Q: What are the target and the starting design, and how do they sit together?

A: The target is a PRD domain-containing protein from Fusobacterium, possibly just one domain of it: MKELLKDVQTRLKMSDEEFDMYLPDAEHTTKILKEEKIEFLPDFKLVFYAHMISLAKRLKEDIALDCGDDCPEDEVEREAIEVSEKIIIPLAEKYKRDLNRMEIVLAAIQLQLAMEMQKEN

The starting design is a 63-residue minibinder: EEEDEDEDDDEDEREEIIEEIPKLFVFLIQFYVNGDDGDDDDIIIFAYWYIYLFRLFKRAIRK

Folding the sequences together gives this model.
């Protein structure tokens, strides 16, 4: 985990100080993944944590993703949406931001891919 | 003639897509975060390609 998160920090070009602010959010994410028994293949694990750190940064900076008219929530399985909500709702509350459904859907996409790949294995 | 050859080609493409998709997701996230000025266009482009890669990957693993 330490090496993966260091790789994430490097790819996102974050200082140690900024990245340390998001480590609790990564720990929260890991806790929920463990409770839901979700495991990623290594390359997708890097993707998910990079996504979640960038999401935490968007919450801190008050940047809202805009889905326009084409939000594909109906293409994502309900189970993945529910796990995404478990992760993101507390983060939105922590940063005192309104819940953004596009963020829920984008994170749920990665969760669904992980769940589908676990069934293949 | 039957098109059994298409099945073999599809399987090779599937394996290539499965291997490349995580790299594309990481690149997309890196590009957005490292180049983000807070522009509305960047936010919409990020979501669009993220969704596109999801749809591409789902097609690759469907059998």
């Amino acid at each position: 985990m330490k090496e993966l998160l260091k790789d994430v920090q490097t790819r996102l070009k974050m200082s140690d100080e900024e990245f340390d602010m998001y480590l609790p959010d990564a720990e929260h994410t890991t806790k929920i993944l463990k409770e839901e028994k979700i495991e990623f293949l290594p390359d997708f694990k890097l993707v998910f944590y990079a996504h979640m750190i960038s999401l935490a940064k968007r919450l801190k900076e008050d940047i809202a993703l805009d889905c326009g008219d084409d939000c594909p929530e109906d293409e994502v399985e309900r189970e993945a949406i529910e796990v995404s909500e478990k992760i993101i709702i507390p983060l939105a509350e922590k940063y005192k931001r309104d819940l953004n459904r596009m963020e829920i859907v984008l994170a749920a996409i990665q969760l669904q891919l992980a769940m589908e790949m676990q069934k293949e294995n | 003639e039957e098109e059994d050859e298409d099945e073999d080609d599809d399987e090779d493409e599937r394996e290539e897509i499965i291997e490349e998709i995580p790299k594309l997701f990481v690149f997309l996230i890196q590009f957005y975060v490292n180049g983000d000025d807070g522009d509305d266009d960047d936010i919409i482009i990020f979501a669009y390609w993220y969704i596109y890669l999801f749809r591409l990957f789902k097609r690759a693993i469907r059998k």

Its first helix lies against target residues including R11, F44, V47 and H51, while its second covers L65, P72 and the stretch from L106 to M117. Nothing here is measured: all structures and outcomes are computed predictions.

Q: The first step makes F25->H, I29->V, I51->L and F57->M in the binder. What do the old residues touch?

A: F25 rests on target V47, I29 on A50 and H51, I51 on P72, and F57 on F44, L113 and M117. The set is predicted to be severely damaging, leaving no reliable pose. Disturbing so much nonpolar packing may be the cause, but no single change can be blamed.

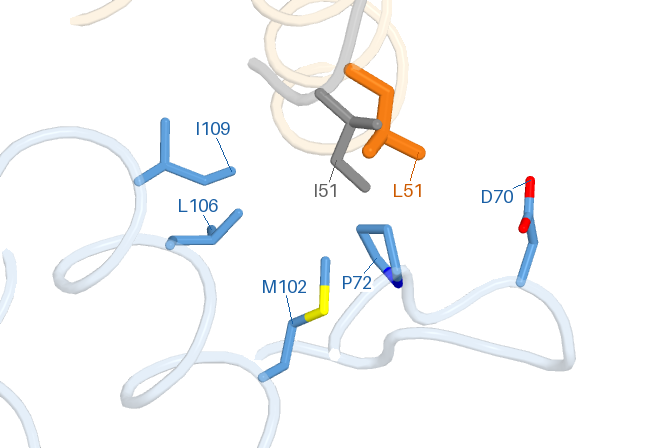
I51->L overlaid on the earlier pose near target P72, M102 and L106, with the old side chain gray, the new one orange and target residues blue. Each close-up shows one of several predicted models, with close polar atoms joined by dashes; the description keeps to bonds found in a majority of the models.

Q: What about P22->L, where the proline meets target D43 and F44?

A: It is computed to be unfavorable, and the binder's placement becomes uncertain. Perhaps the compact ring fits where a longer side chain cannot.

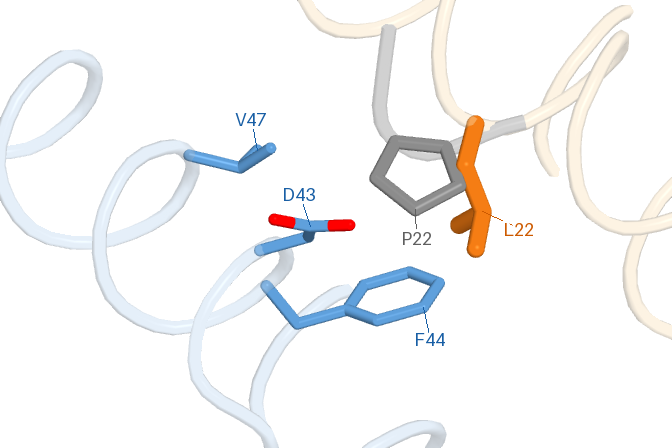
P22->L overlaid on the earlier pose beside target D43, F44 and V47.

Q: And I29->H with F54->Y?

A: I29 contacts target A50 and H51, and F54 lies on V76, I109 and L113. The modelled interface deteriorates sharply, with no dependable pose. Both changes bring polar groups into largely nonpolar packing, which may be costly.

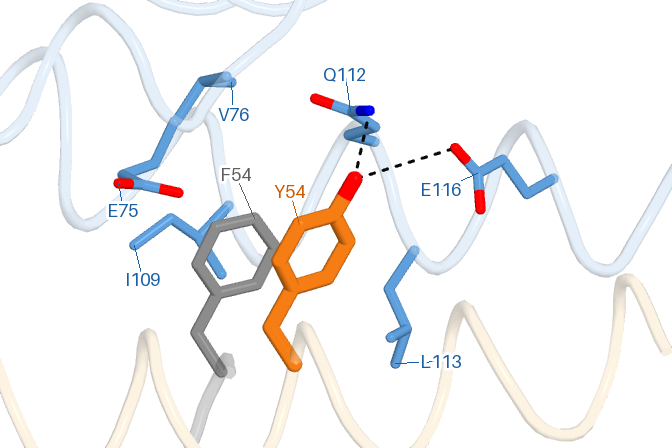
F54->Y among target V76, I109 and L113.

Q: How does the combination N34->S, I43->R, A47->P and I51->L fare?

A: N34 hydrogen-bonds to the backbone of target R11 and touches K13. I43 meets L65 and D66, A47 grazes M102 and L106, and I51 sits on P72. The variant underperforms badly in silico and has no trustworthy placement. A proline inside the second helix is a plausible culprit, though it is not tested alone.

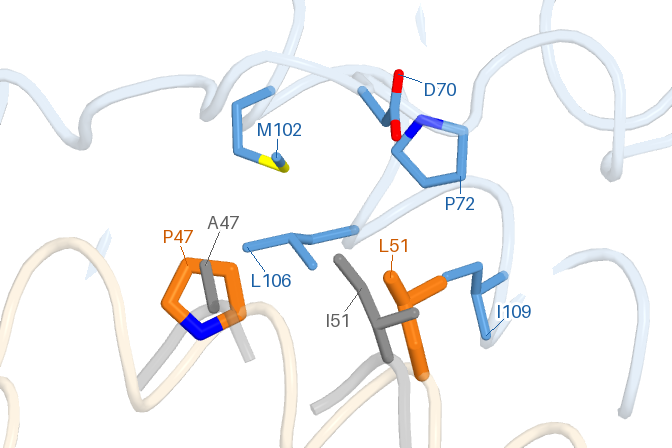
I51->L and A47->P near target P72, M102 and L106.

Q: Next come Q30->D and F54->I. What is at stake?

A: Q30 hydrogen-bonds to target R11, and F54 covers V76, I109 and L113. The pair is expected to hurt, and the pose is unresolved. Aspartate could complement arginine's charge but may be too short here, while isoleucine offers less surface than phenylalanine.

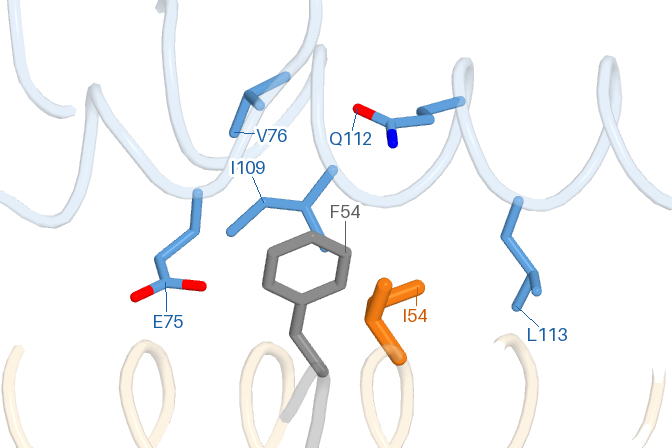
F54->I beside target V76, I109 and L113.

Q: What happens with V33->K?

A: The valine nestles against target L12 and K57. Lysine is predicted to be damaging, with no clear docking. A positive charge beside K57 is a likely liability.

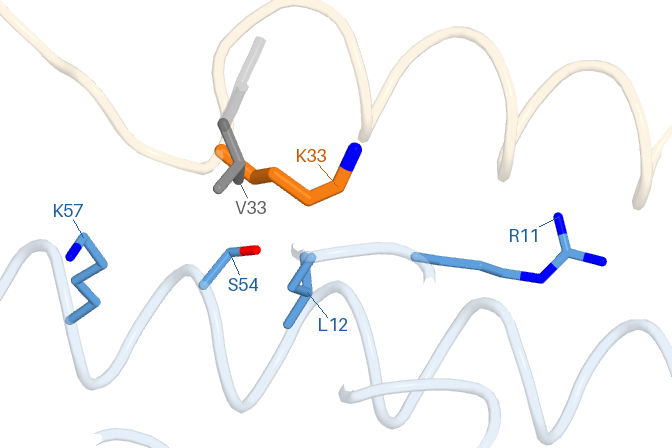
V33->K near target L12, S54 and K57.

Q: What do I29->V and Y32->F do?

A: I29 leans on target A50 and H51, while Y32 only brushes R58, I63 and L65. Together they are computed to be unfavorable, and the pose is in doubt. Each removes just one small group, and the contacts do not show which matters.

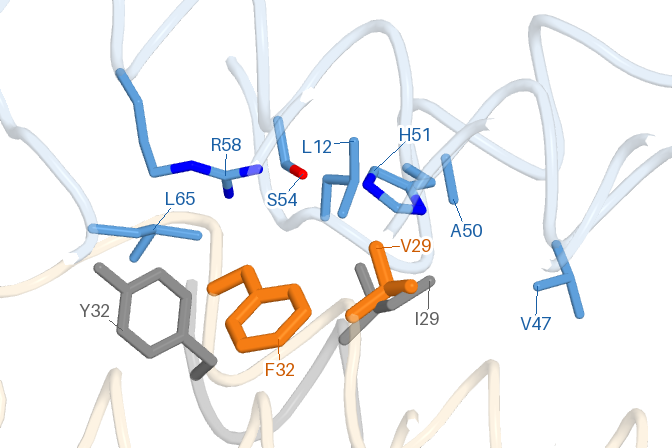
I29->V and Y32->F near target A50, H51, R58 and L65.

Q: Consider D36->E, I44->V, F54->L and K58->L.

A: D36, in the binder's loop, has no lasting target contact. I44 skims target D66, K58 skims E75, and F54 covers V76, I109 and L113. This set is expected to hurt greatly, giving no credible pose. Losing the aromatic ring may contribute, as may removing a positive charge near E75.

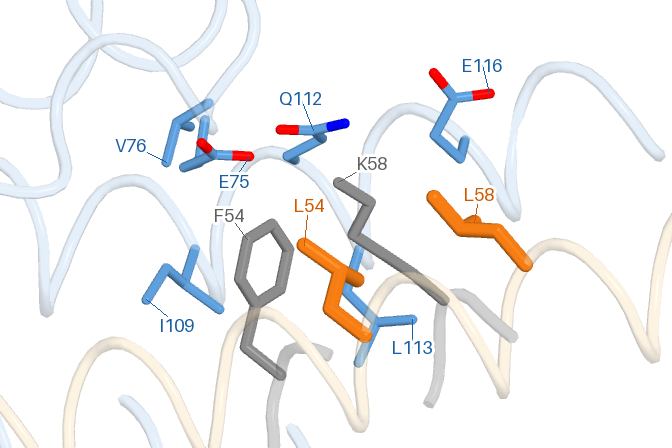
F54->L and K58->L near target E75, V76, I109 and L113.

Q: How about V33->F, F54->S, F57->Y and I61->R?

A: V33 touches target L12 and K57; F54 touches V76, I109 and L113; F57 touches F44, L113 and M117; and I61 just reaches E116. The set is predicted to be tolerated, about level with the incumbent, which is still the starting design and stays.

The binder shifts. F33 meets target R58, Y57 meets L41, F44 and L113, and R61 meets M117, while S54 hardly reaches I109 and L113. Binder N34 loses its bond to the R11 backbone and Q30 gains one. The rearrangement may offset the missing ring, so F54 is not indispensable in every pose.

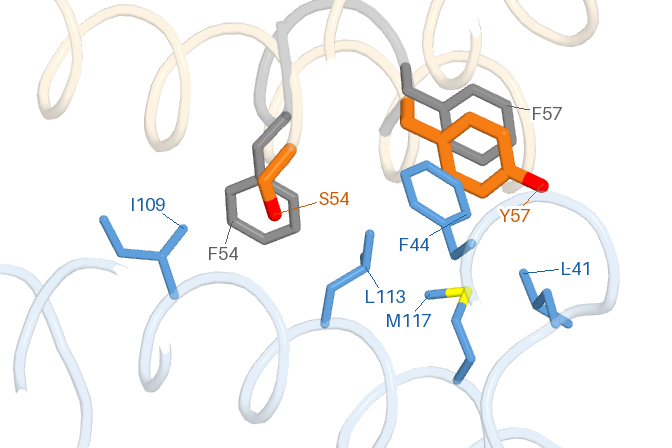
F57->Y and F54->S near target L41, F44, I109 and L113, with the old binder overlaid on the new pose.

Q: And I61->H alone?

A: The isoleucine has only glancing contact with target E116. Yet the modelled interface deteriorates drastically, and no firm pose emerges. So light a contact does not explain this.

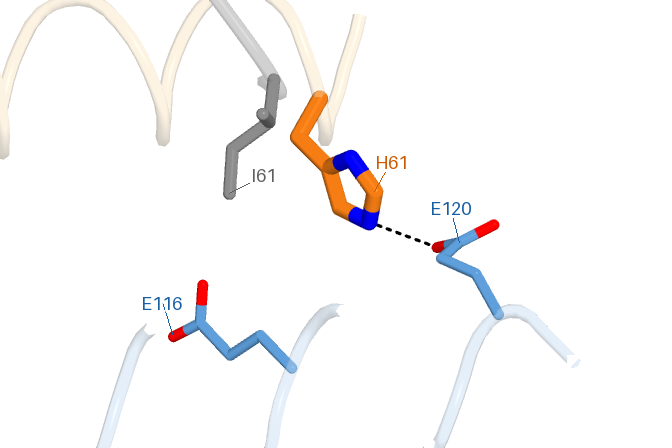
I61->H near target E116 and E120.

Q: What does V33->H do to the spot against target L12 and K57?

A: It outperforms the incumbent in silico and replaces it. Histidine keeps those contacts, adds packing and a hydrogen bond with target S54, and binder Y32 settles onto L65. A usually neutral ring with polar nitrogens seems to suit this partly polar site better than lysine's charge.

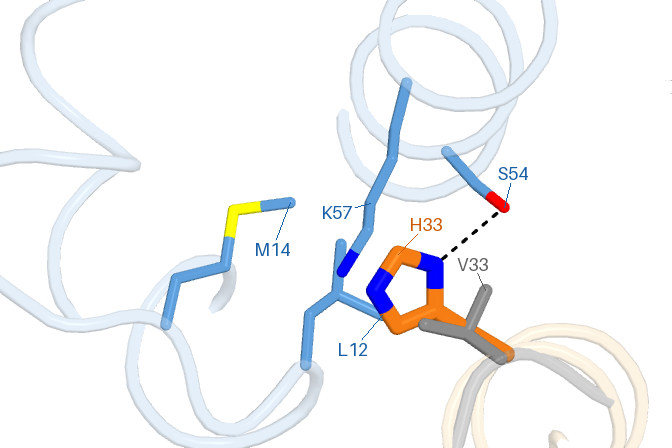
V33->H among target L12, M14, S54 and K57.

Q: What about D9->E?

A: D9 makes no persistent contact with the target. The change is computed to be neutral and is not kept. Glutamate also stays clear of the target and has the same charge, so little would be expected to differ.

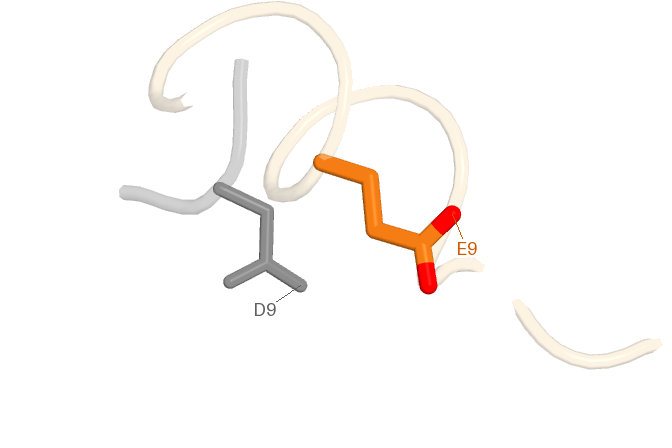
D9->E, with no target residue close enough to draw.

Q: Then A47->I?

A: In the incumbent, this alanine touches target C67. The modelled interface improves, and the change is carried forward. Isoleucine retains C67 and reaches M102, probably filling nonpolar space that alanine leaves open. Elsewhere, binder F54 gains E75 and Q112, although I43 leaves D66 and R55 loses a salt bridge to D70.

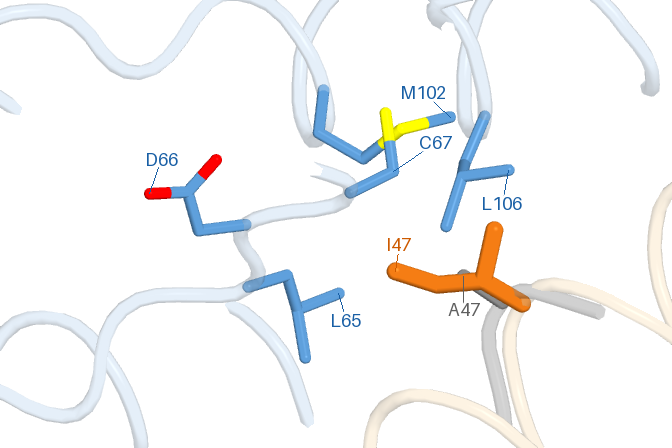
A47->I near target C67, M102 and L106.

Q: What follows from V26->L with I43->Q?

A: V26 lies against target R11, L46 and V47, and I43 against L65. The pair is predicted to be advantageous and joins the incumbent. L26 keeps the same neighbors, while Q43 stays on L65 and hydrogen-bonds to the backbone of A64 and D66. Binder I18 gains M117 and K58 forms a salt bridge with E75, though F57 leaves F44. An amide suits exposed loop backbone, but leucine's extra bulk could matter too.

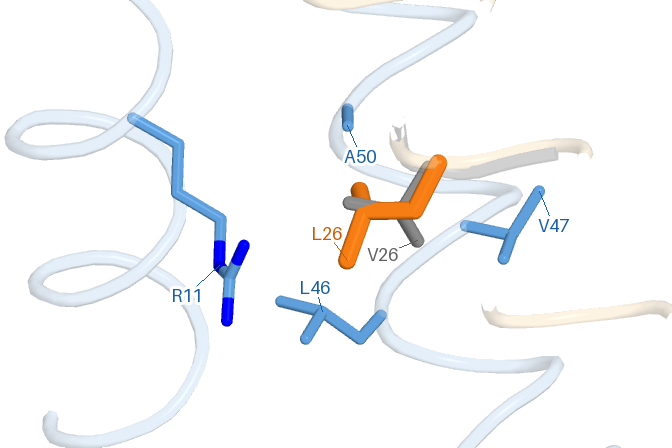
V26->L beside target R11, L46, V47 and A50.

Q: And I18->L with I61->M?

A: I18 rests on target M117, while I61 grazes E116, M117 and E120. These changes are expected to help, and both are kept. L18 only brushes F44, whereas M61 lies along E116 and E120. Flexible methionine may follow the glutamates' carbon stems better than isoleucine or histidine, though its share is not isolated.

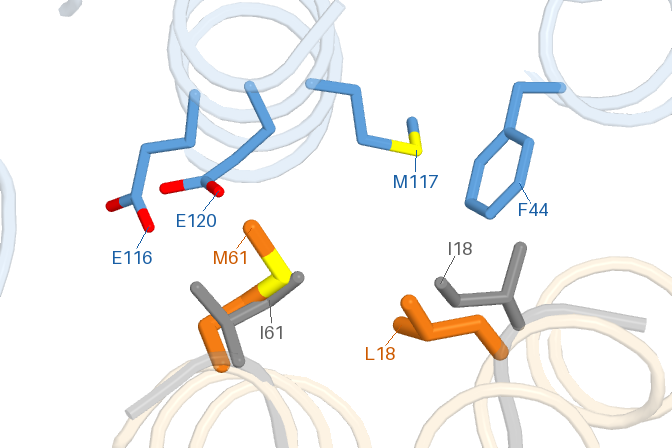
I61->M and I18->L near target F44, E116, M117 and E120.

Q: What of L18->N, I21->V, Y50->R and R55->M?

A: L18 lightly touches target F44, and I21 sits against it. Y50 contacts H51, L106, I109 and Q110, hydrogen-bonding to H51, Q110 and the L106 backbone. R55 forms a salt bridge with E75. The set is computed to be strongly unfavorable, with no convincing pose. Burying a charge at 50 and breaking the salt bridge are both plausible costs.

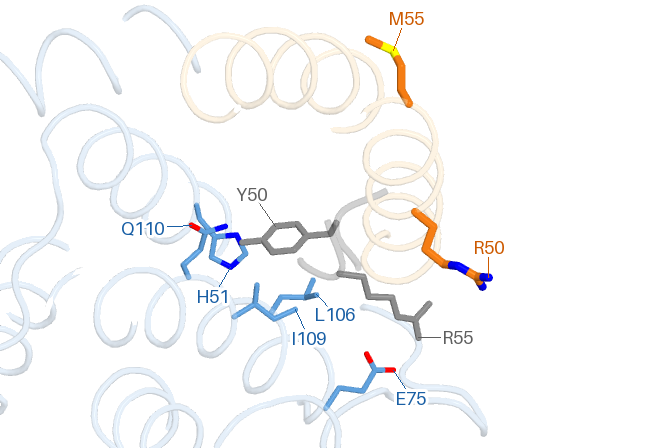
Y50->R and R55->M overlaid on the earlier pose near target H51, E75, L106 and Q110.

Q: How do R14->K and Y50->Q compare with the incumbent?

A: R14 forms a salt bridge with target E120, and Y50 has its network around H51, L106, I109 and Q110. The pair is predicted to be tolerated, with no real gain, so the incumbent stays. K14 preserves the bridge, but Q50 retains only L106. New contacts may compensate: binder F25 with Q110, I29 with V47, and F46 with R58.

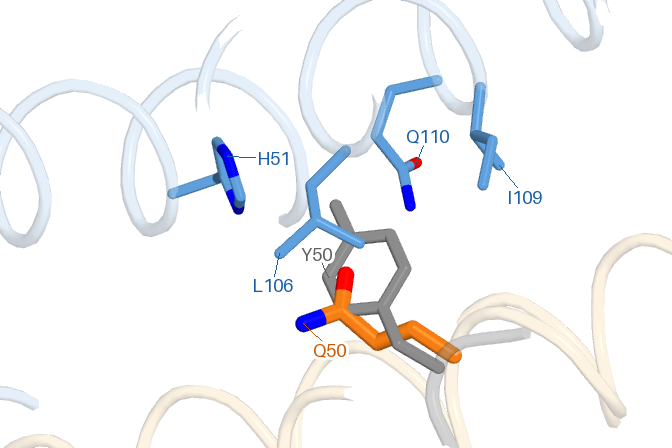
Y50->Q among target H51, L106, I109 and Q110.

Q: And R14->K with E19->K, Y32->F and G38->K?

A: R14 pairs with target E120 and Y32 rests on L65, while E19 and G38 have no regular target partner. This variant outperforms the incumbent in silico and takes its place. K14 and F32 keep those contacts, K19 stays free, and K38 grazes I63. Binder F46 regains L65, while Q43 loses its bond to A64. The contacts offer no clear explanation, though making a very acidic binder less negative may suit this acidic target.

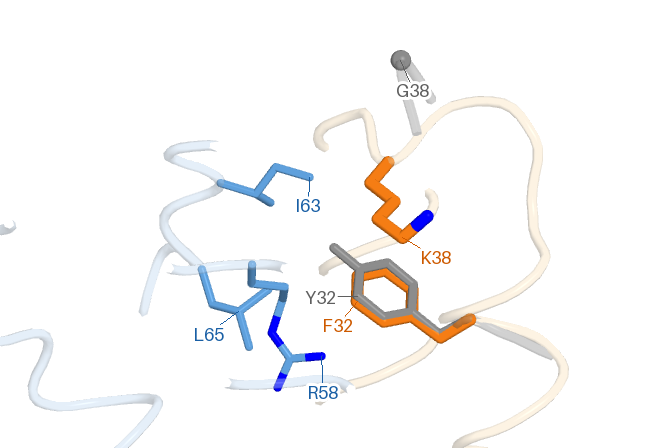
Y32->F and G38->K near target R58, I63 and L65.

Q: Which design comes out best overall?

A: That last variant, with a confidently predicted interface that is far better than the start: EEEDEDEDDDEDEKEEILKEIPKLFLFLIQFFHNGDDKDDDDQIIFIYWYIYLFRLFKRAMRK

It carries R14->K, I18->L, E19->K, V26->L, Y32->F, V33->H, G38->K, I43->Q, A47->I and I61->M.

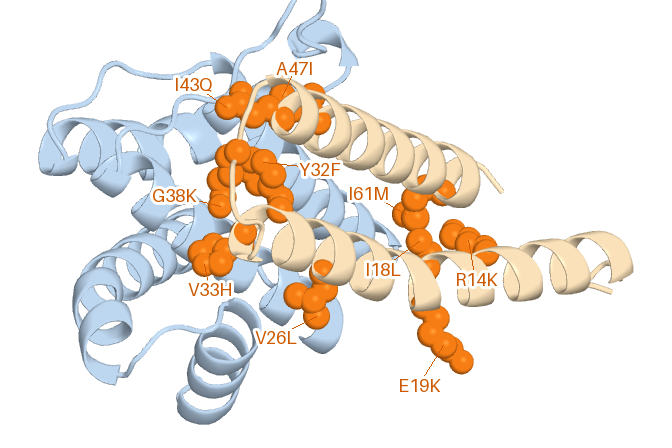
The final complex, with the target pale blue, the binder pale orange and side chains that differ from the start as orange spheres.

Q: What does this target want from a binder?

A: The predictions favor a nonpolar core with polar partners around it. On the binder's first helix, that means proline at 22 against target F44, and substantial hydrophobic residues at 25, 26 and 29 over V47 and A50. On the second, it means isoleucine at 47 against M102, aromatics at 54 and 57 over L113, and probably methionine at 61. Tyrosine at 50 bridges target H51 and Q110, although a glutamine variant holds level.

At the edges, the favored design has histidine at 33 for target S54, amides at 30 and 34 for R11, and glutamine at 43 for the D66 backbone. Positive side chains at 14, 55 and 58 meet target E120 and E75.

The single changes predicted to hurt are leucine at 22, lysine at 33 and histidine at 61. Replacing I29, shrinking F54 within this pose, and putting proline at 47 or arginine at 50 also look risky, though that evidence comes only from combined changes.